# Designing a minibinder against a Bacteroidota DUF3168 protein

The target is a DUF3168 domain-containing protein from Bacteroidota, possibly shown here as just one of its domains.

Target sequence: MKDIISNIQHIIATNSNIKYVDEDWGQLDDYSPNFPVQWPCCLIDITGGQFSNIGMDRSAKPQNRQEGDLAITLRVANLRLTNTSALAPIRQKDHVRSLHPLIEEIHQLIHGTSPVENGGKLMRSAFRRIRRDDGVQEYQIMYTMGVHNV

The site is mostly loops. It includes an aromatic-rich stretch around Tyr31 and Trp39, a segment carrying Leu79 and Leu81, and an acidic loop with Asp133 and Asp134. The binder is a 93-residue helical protein that faces the site mainly with helices 2 and 4.

Starting binder: HHHHHLEGLSPEERREYRRNLRDIKRGIFLMQALKQRKQEAGKDTAGAEVLLKLFASLYEKLITGESTNDAVAKELKVVSKAAAEAIRRHLNQ

Backbone model:
Amino acid sequence: MKDIISNIQHIIATNSNIKYVDEDWGQLDDYSPNFPVQWPCCLIDITGGQFSNIGMDRSAKPQNRQEGDLAITLRVANLRLTNTSALAPIRQKDHVRSLHPLIEEIHQLIHGTSPVENGGKLMRSAFRRIRRDDGVQEYQIMYTMGVHNV
Amino acid sequence: HHHHHLEGLSPEERREYRRNLRDIKRGIFLMQALKQRKQEAGKDTAGAEVLLKLFASLYEKLITGESTNDAVAKELKVVSKAAAEAIRRHLNQ
Repeated sequence: MKDIISNIQHIIATNSNIKYVDEDWGQLDDYSPNFPVQWPCCLIDITGGQFSNIGMDRSAKPQNRQEGDLAITLRVANLRLTNTSALAPIRQKDHVRSLHPLIEEIHQLIHGTSPVENGGKLMRSAFRRIRRDDGVQEYQIMYTMGVHNV
Repeated sequence: HHHHHLEGLSPEERREYRRNLRDIKRGIFLMQALKQRKQEAGKDTAGAEVLLKLFASLYEKLITGESTNDAVAKELKVVSKAAAEAIRRHLNQ
């Protein structure tokens, strides 16, 4: 499972205009100054999985091998330089790239590819806008991929 | 651990805590972004770095309970004004 995230991270970080790509450790939620995020960013997480037994093989490793689908979530975010909350509005507008070209860039890189040998292909299943109160614009992009641990 | 001092706060005091926390978090992200933009433009980042450290200090004071909501709010207003001015100067270039 760790290779899935690191391989996706490598592909996006080396081939896109995303400035910071990492596993999601809460960088957008915990606001730690020790993990300086760069903008725009992409955070990668395996957010779920469903498994079923392929059969009954007590000699297999692991015993009674399974197949399933993983849910992989990408958080794609950017920040516009704007007014801080308690002060007069900043009249000048920050020129901020739209996230949609970046989401498309990521999609072209990973959709239909397999991030690990013997794993299924990443298939985009959904995206949604995440509204935040801290000025960060965020989209979450969900991919599925099959896994076969036979 | 960092939130045990919230016990006994009134609903209004908890709302003030959350407002302070949100504003500090926004300030941290804004100063990180300002620093990055100044680096990309070959400009001096020292002002953004100082402000980032000030927001980080406020963050620690708030989440540990070292400072009260009111004390944090007063200092946060000053730091946020300086941050807004730094952003305005950058965007006017």

All structures and binding effects described here are inferred by computation, not observed. Each candidate is built on, and compared with, the current lead, which at first is the starting binder. Swaps always refer to binder residues.

## 1. Gln32Leu/Glu40Leu

Gln32Leu/Glu40Leu, both on helix 2, is predicted to be neutral and is not kept. Gln32 only grazes the target's Pro36, Val37 and Trp39, and leucine sits just as loosely near Ser32, Pro33 and Trp39. Leu40 loses the glutamate's faint contact with target Lys19. Neither hydrophobic side chain finds a surface to settle against.

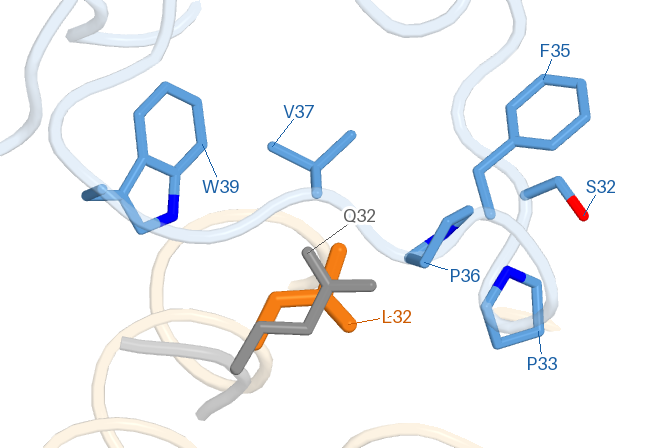
Gln32Leu near target Ser32, Pro33 and Trp39, with the old side chain in gray, the new one in orange and target residues in blue. Here and below, any dashes link polar atoms that lie close in one sampled model; the discussion ignores those that don't recur across predictions.

## 2. Gln32Arg

With Gln32Arg, the modelled interaction gets stronger. Where glutamine hardly engaged, arginine hydrogen-bonds to the backbone of target Asp30 and Ser32 and lies against Tyr31 and Phe35. Its long chain and guanidinium tip probably suit a loop that offers both aromatic rings and exposed carbonyls. This becomes the current lead.

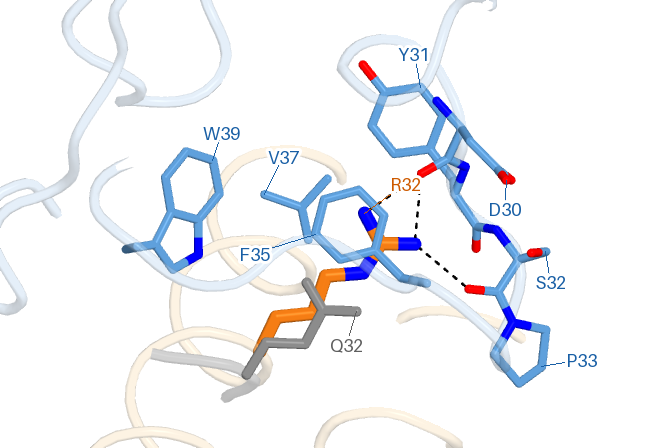
Gln32Arg beside target Asp30, Tyr31, Ser32 and Phe35.

## 3. Asn92His

Asn92His, at the end of helix 4, leaves predicted binding about the same. The asparagine hydrogen-bonds to target Gln92, whereas histidine makes no lasting contact. That peripheral bond seems dispensable, and the current lead stands.

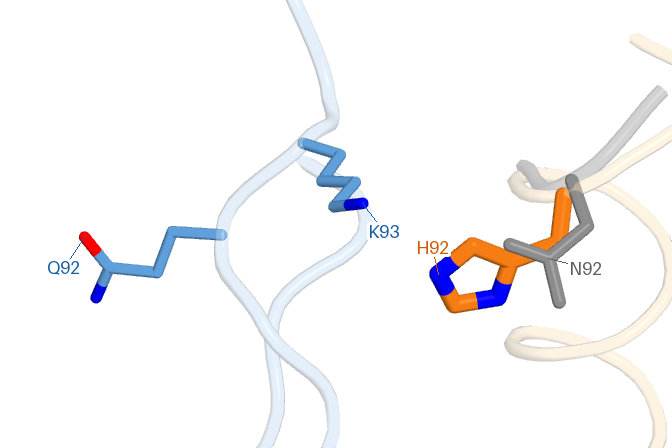
Asn92His near target Gln92 and Lys93.

## 4. Arg26Ile/Arg37Glu

Arg26Ile/Arg37Glu, on helix 2, is predicted to impair binding and is dropped. Ile26 still touches target Asp134 but lacks the arginine's hydrogen bond to the Asp133 backbone. Glu37 stays against target Leu81 while losing the bond to the Leu79 backbone and the salt bridge with Asp94, and the binder shifts. Both swaps remove positive charge near aspartates, so this candidate alone cannot separate them.

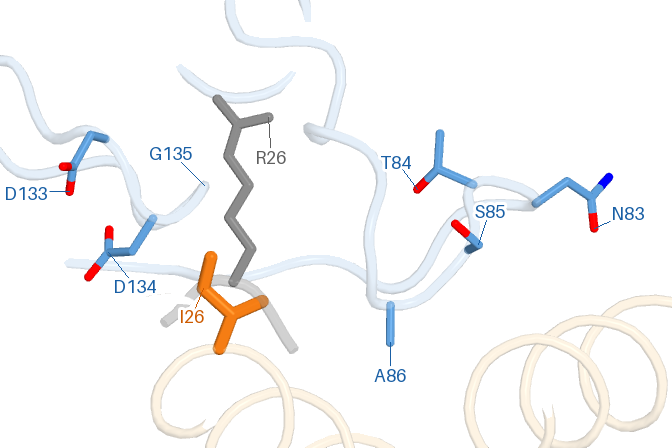
Arg26Ile near target Asp133, Asp134 and Gly135.

## 5. Arg37Tyr

Arg37Tyr is predicted to be beneficial. Like the arginine, tyrosine rests on target Leu81 and hydrogen-bonds to the Leu79 backbone, and it adds packing against Trp39. The ring's fit between hydrophobic side chains apparently outweighs the lost salt bridge with Asp94. The current lead now carries Arg32 and Tyr37.

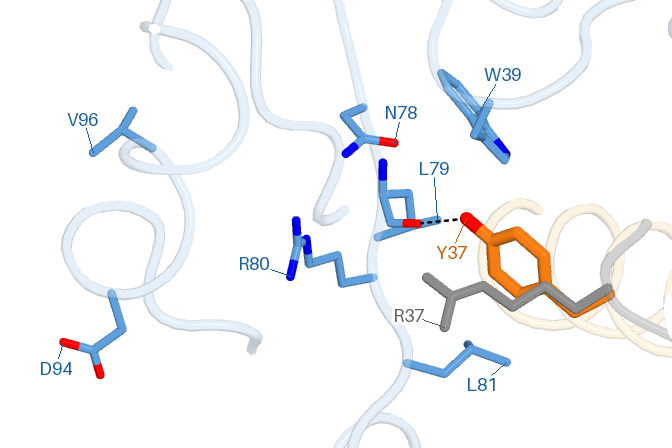
Arg37Tyr among target Trp39, Leu79, Leu81 and Asp94.

## 6. Arg26Ile

On its own, Arg26Ile is predicted to be neutral and is not adopted. In this lead the arginine simply leans on target Asp134, and isoleucine does the same while also reaching Ile90. This points to Arg37Glu as the likelier problem in candidate 4, although the background has changed since then.

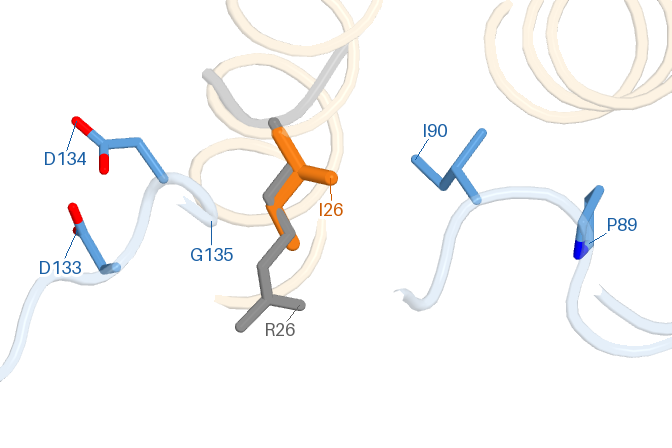
Arg26Ile near target Ile90 and Asp134.

## 7. Arg32Gln

The modelled interaction gets weaker with the reversion Arg32Gln. Glutamine keeps a hydrogen bond to the target's Ser32 backbone, but loses the one to Asp30 and the packing on Tyr31 and Phe35. It seems too short to do the whole job, so arginine stays.

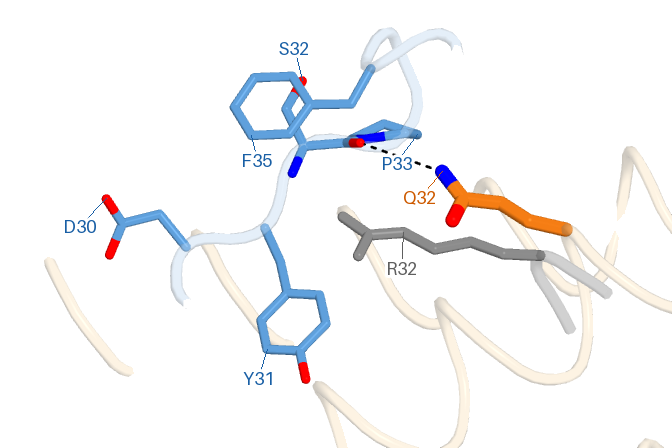
Arg32Gln beside target Asp30, Tyr31, Ser32 and Phe35.

## 8. Arg32Phe

Arg32Phe is predicted to be deleterious. The ring lies against target Pro33, Phe35 and Pro36, but it leaves Tyr31 and cannot hydrogen-bond to the loop backbone. Hydrophobic contact alone appears to be a poor substitute for what arginine offers, and the current lead is unchanged.

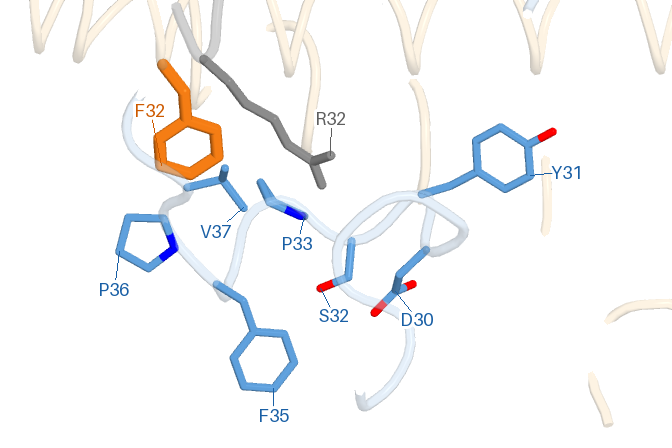
Arg32Phe near target Pro33, Phe35 and Pro36.

## 9. Phe29His/Leu30Glu

Phe29His/Leu30Glu, in the middle of helix 2, is predicted to improve binding. His29 retains the phenylalanine's contacts with target Tyr31, Phe35, Trp39, Asp134 and Val136, and also reaches Leu79. Its ring nitrogens add hydrogen bonds to the Leu28 backbone and to Asp134. At position 30, leucine's contacts with target Leu79, Ser85 and Ala86 give way to glutamate resting on Leu81.

A polar ring plausibly suits this pocket, which mixes aromatic walls with hydrogen-bond acceptors, but neither swap is tested alone. Both join the current lead.

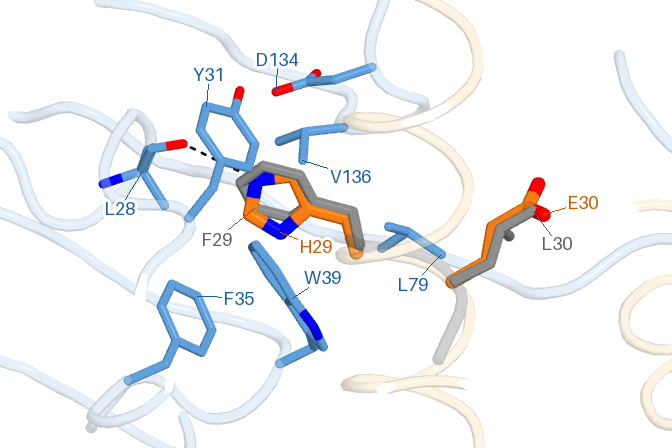
Phe29His/Leu30Glu with target Leu28, Tyr31, Trp39, Leu79 and Asp134.

## 10. Arg22Ile/Ala33Glu

Arg22Ile/Ala33Glu, on helix 2, is predicted to be strongly deleterious and is discarded. Ile22 still touches target Asp133, though without a complementary charge. Glu33 keeps the alanine's contacts with target Leu79 and Leu81, reaches Trp39 and bonds to the Leu81 backbone. However, binder His29 loses its bond to target Leu28, and binder Tyr37 comes away from Trp39. A larger, charged side chain may crowd this hydrophobic spot, though the swap at 22 could also contribute.

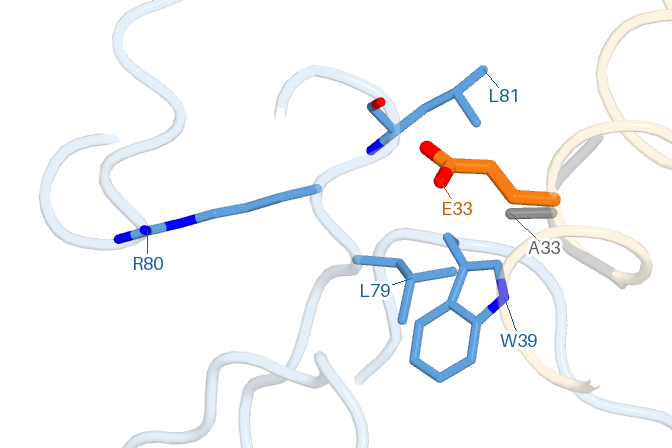
Ala33Glu among target Trp39, Leu79 and Leu81.

## 11. Ile28Tyr/His90Tyr

Ile28Tyr/His90Tyr, on helices 2 and 4, is predicted to impair binding. Tyr28 keeps the isoleucine's contact with target Tyr31 and bonds to the backbone of Asp30 and Ser32. Tyr90 settles on target Leu81, which histidine only brushed. Meanwhile, binder Arg32 loses its hold on Asp30 and Tyr31, suggesting that Tyr28 competes with it for the same loop. Neither swap is kept.

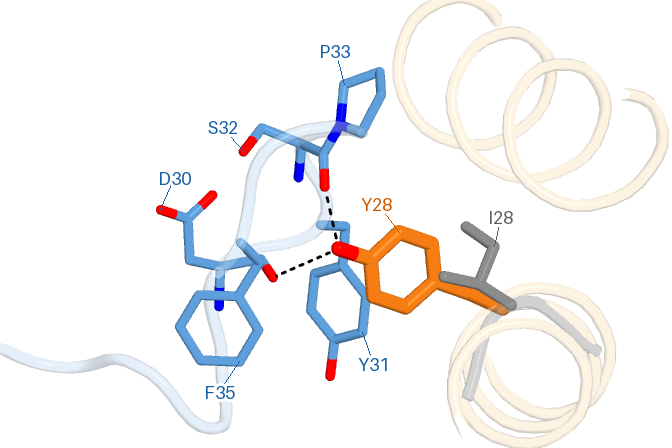
Ile28Tyr beside target Asp30, Tyr31 and Ser32.

## 12. Gln36Arg/Tyr37Trp

With Gln36Arg/Tyr37Trp, on helix 2, the modelled interaction gets much weaker. Gln36 lies against target Gln38 and Trp39 and bonds to the Trp39 backbone, whereas arginine touches only Gln38. Trp37 keeps target Leu81 but loses Trp39 and the bond to the Leu79 backbone. The binder shifts, perhaps because the bulkier pair cannot fit, and the current lead stands.

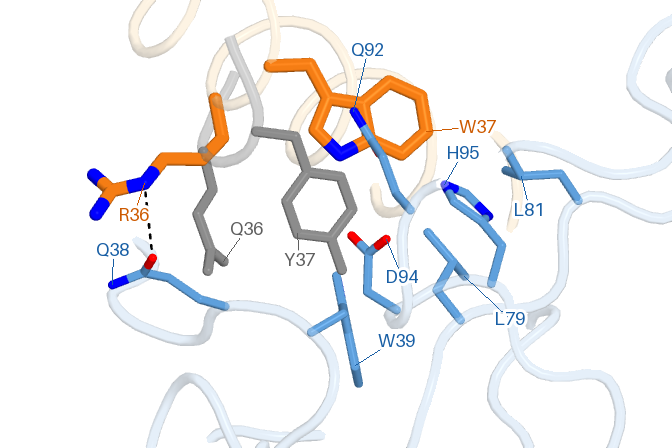
Gln36Arg/Tyr37Trp near target Gln38, Trp39, Leu79 and Leu81.

## 13. Arg32Gln

In the lead containing His29 and Glu30, Arg32Gln is predicted to be deleterious. Glutamine touches target Phe35 but loses Tyr31 and the backbone bonds. Binder His29 also loses its links to target Leu28, Trp39 and Leu79. Arg32 may therefore help seat its neighbor, and it is retained.

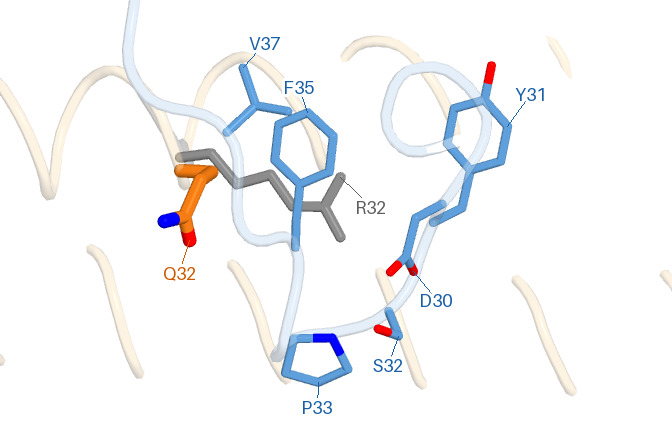
Arg32Gln near target Asp30, Tyr31, Ser32 and Phe35.

## 14. Ile28Met/Gln36Tyr

Ile28Met/Gln36Tyr is predicted to impair binding severely and is set aside. Methionine meets target Tyr31 much as isoleucine does. Tyr36 touches target Gln38 but gives up both the packing and the backbone bond at Trp39, and binder Tyr37 loses Trp39 too. The contacts make position 36 the likelier cause, without isolating it.

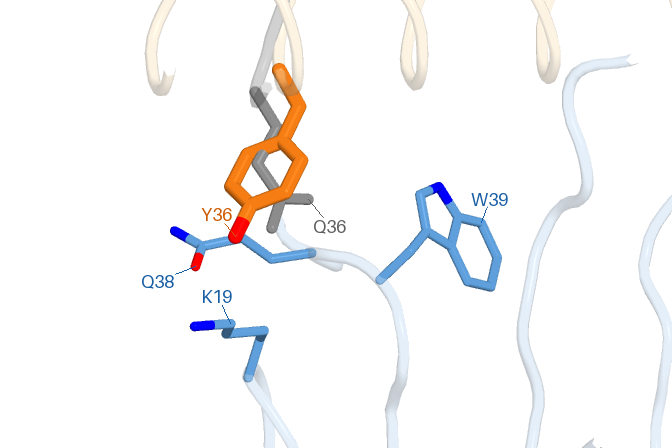
Gln36Tyr near target Lys19, Gln38 and Trp39.

## 15. Arg32Gln/Tyr37Lys

The modelled interaction gets weaker with Arg32Gln/Tyr37Lys. Gln32 again holds only target Phe35. Lys37 just skims target Leu81, with none of the tyrosine's packing on Trp39 or bonding to Leu79. Since Arg32Gln is unfavorable by itself, the lysine's share is unclear. The current lead is unchanged.

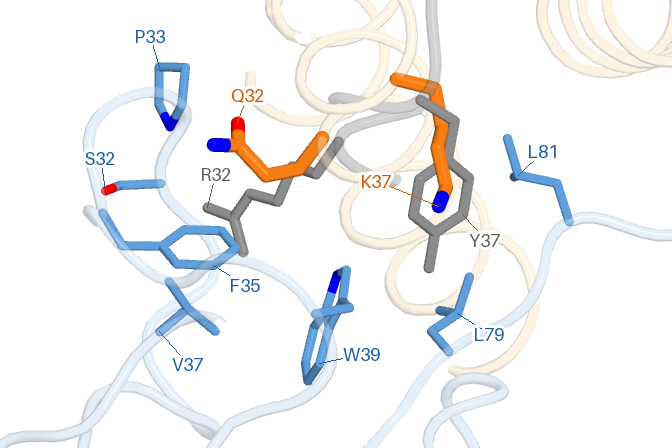
Arg32Gln/Tyr37Lys with target Ser32, Phe35, Trp39, Leu79 and Leu81.

## 16. Ala33Gly/Ala84Ser

Ala33Gly/Ala84Ser, on helices 2 and 4, is predicted to be neutral and is not carried forward. Glycine loosens the alanine's contact with target Leu79 and Leu81, while position 84 stays only marginally in touch with target Thr84. Alongside candidate 10, this suggests that being small matters more at position 33 than the packing of its methyl group.

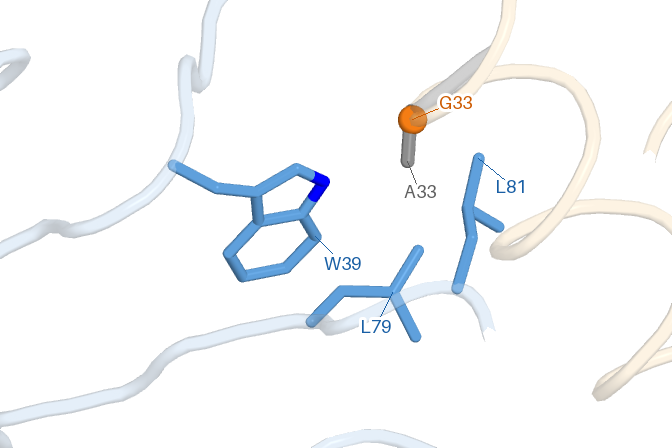
Ala33Gly near target Trp39, Leu79 and Leu81.

## 17. Gln36Met

Gln36Met is predicted to impair binding. Methionine preserves packing on target Gln38 and Trp39 and adds Lys19, but it cannot replace the amide's hydrogen bond to the Trp39 backbone. Binder Tyr37 also slips off Trp39. Every replacement tried at 36 loses that bond, which suggests it helps anchor this end of the helix. Glutamine stays.

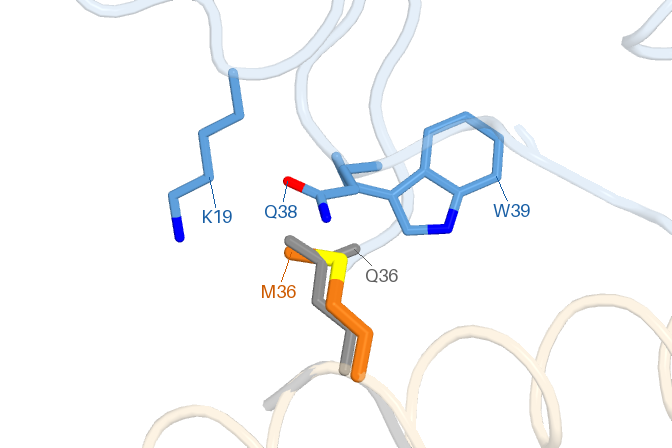
Gln36Met beside target Lys19, Gln38 and Trp39.

## 18. Leu34Phe

Leu34Phe, on helix 2, makes no appreciable difference to predicted binding. Either side chain rests on target Leu81. With the larger ring, binder Ala33 loses Leu81 and binder Tyr37 loses Trp39, and the contacts do not explain why this carries no evident cost. Leucine is kept.

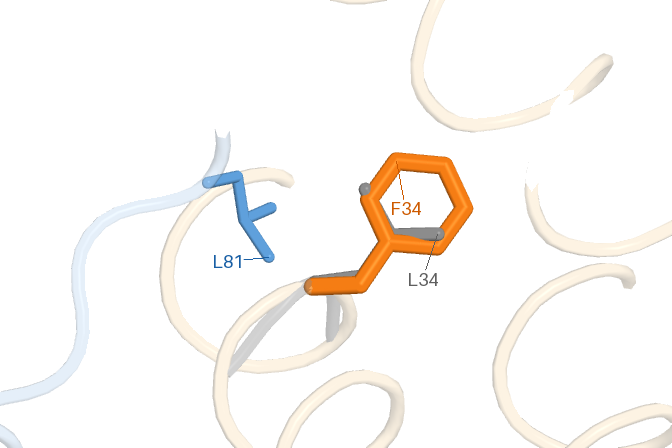
Leu34Phe against target Leu81.

## The final design

The best design overall is candidate 9, which differs from the start by Phe29His/Leu30Glu/Gln32Arg/Arg37Tyr. It is predicted to bind far better than the starting binder, and its interface is modelled with confidence.

Final binder: HHHHHLEGLSPEERREYRRNLRDIKRGIHEMRALKQYKQEAGKDTAGAEVLLKLFASLYEKLITGESTNDAVAKELKVVSKAAAEAIRRHLNQ

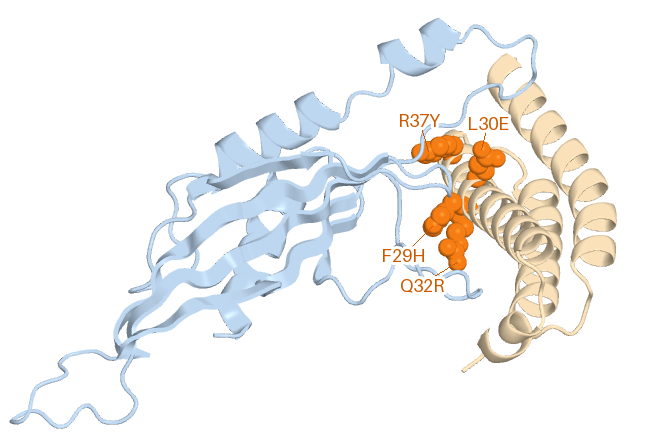
The final complex, with the target in pale blue, the binder in pale orange and the side chains that differ from the start as orange spheres.

## What this target wants from a binder

The predictions favor a helix whose side chains pack against the target's aromatic and leucine residues while also hydrogen-bonding to exposed loop backbone. Binder positions 29, 32, 36 and 37 carry this pattern. Histidine at 29, introduced together with Glu30, fills the pocket by target Tyr31, Phe35 and Trp39 and bonds to Leu28 and Asp134. Arginine at 32 spans the target's Asp30 to Phe35 loop. Glutamine at 36 holds the target's Trp39 backbone, and tyrosine at 37 bridges Trp39 and Leu81 while bonding to Leu79.

Around this core, the models favor a small residue at 33 and accept leucine or phenylalanine at 34, with binder Ile87 and Leu91 also covering target Leu81. The swaps tried at 26, 40, 84 and 92 can be made with little predicted effect.

The predictions argue against glutamine or phenylalanine in place of Arg32, and against replacements for Gln36 that lose its backbone bond. On weaker evidence from paired swaps, they also disfavor tyrosine at 28, glutamate at 33, and glutamate, lysine or tryptophan at 37. Extra contacts from one side chain tend not to help when they come at the expense of its neighbors' hydrogen bonds.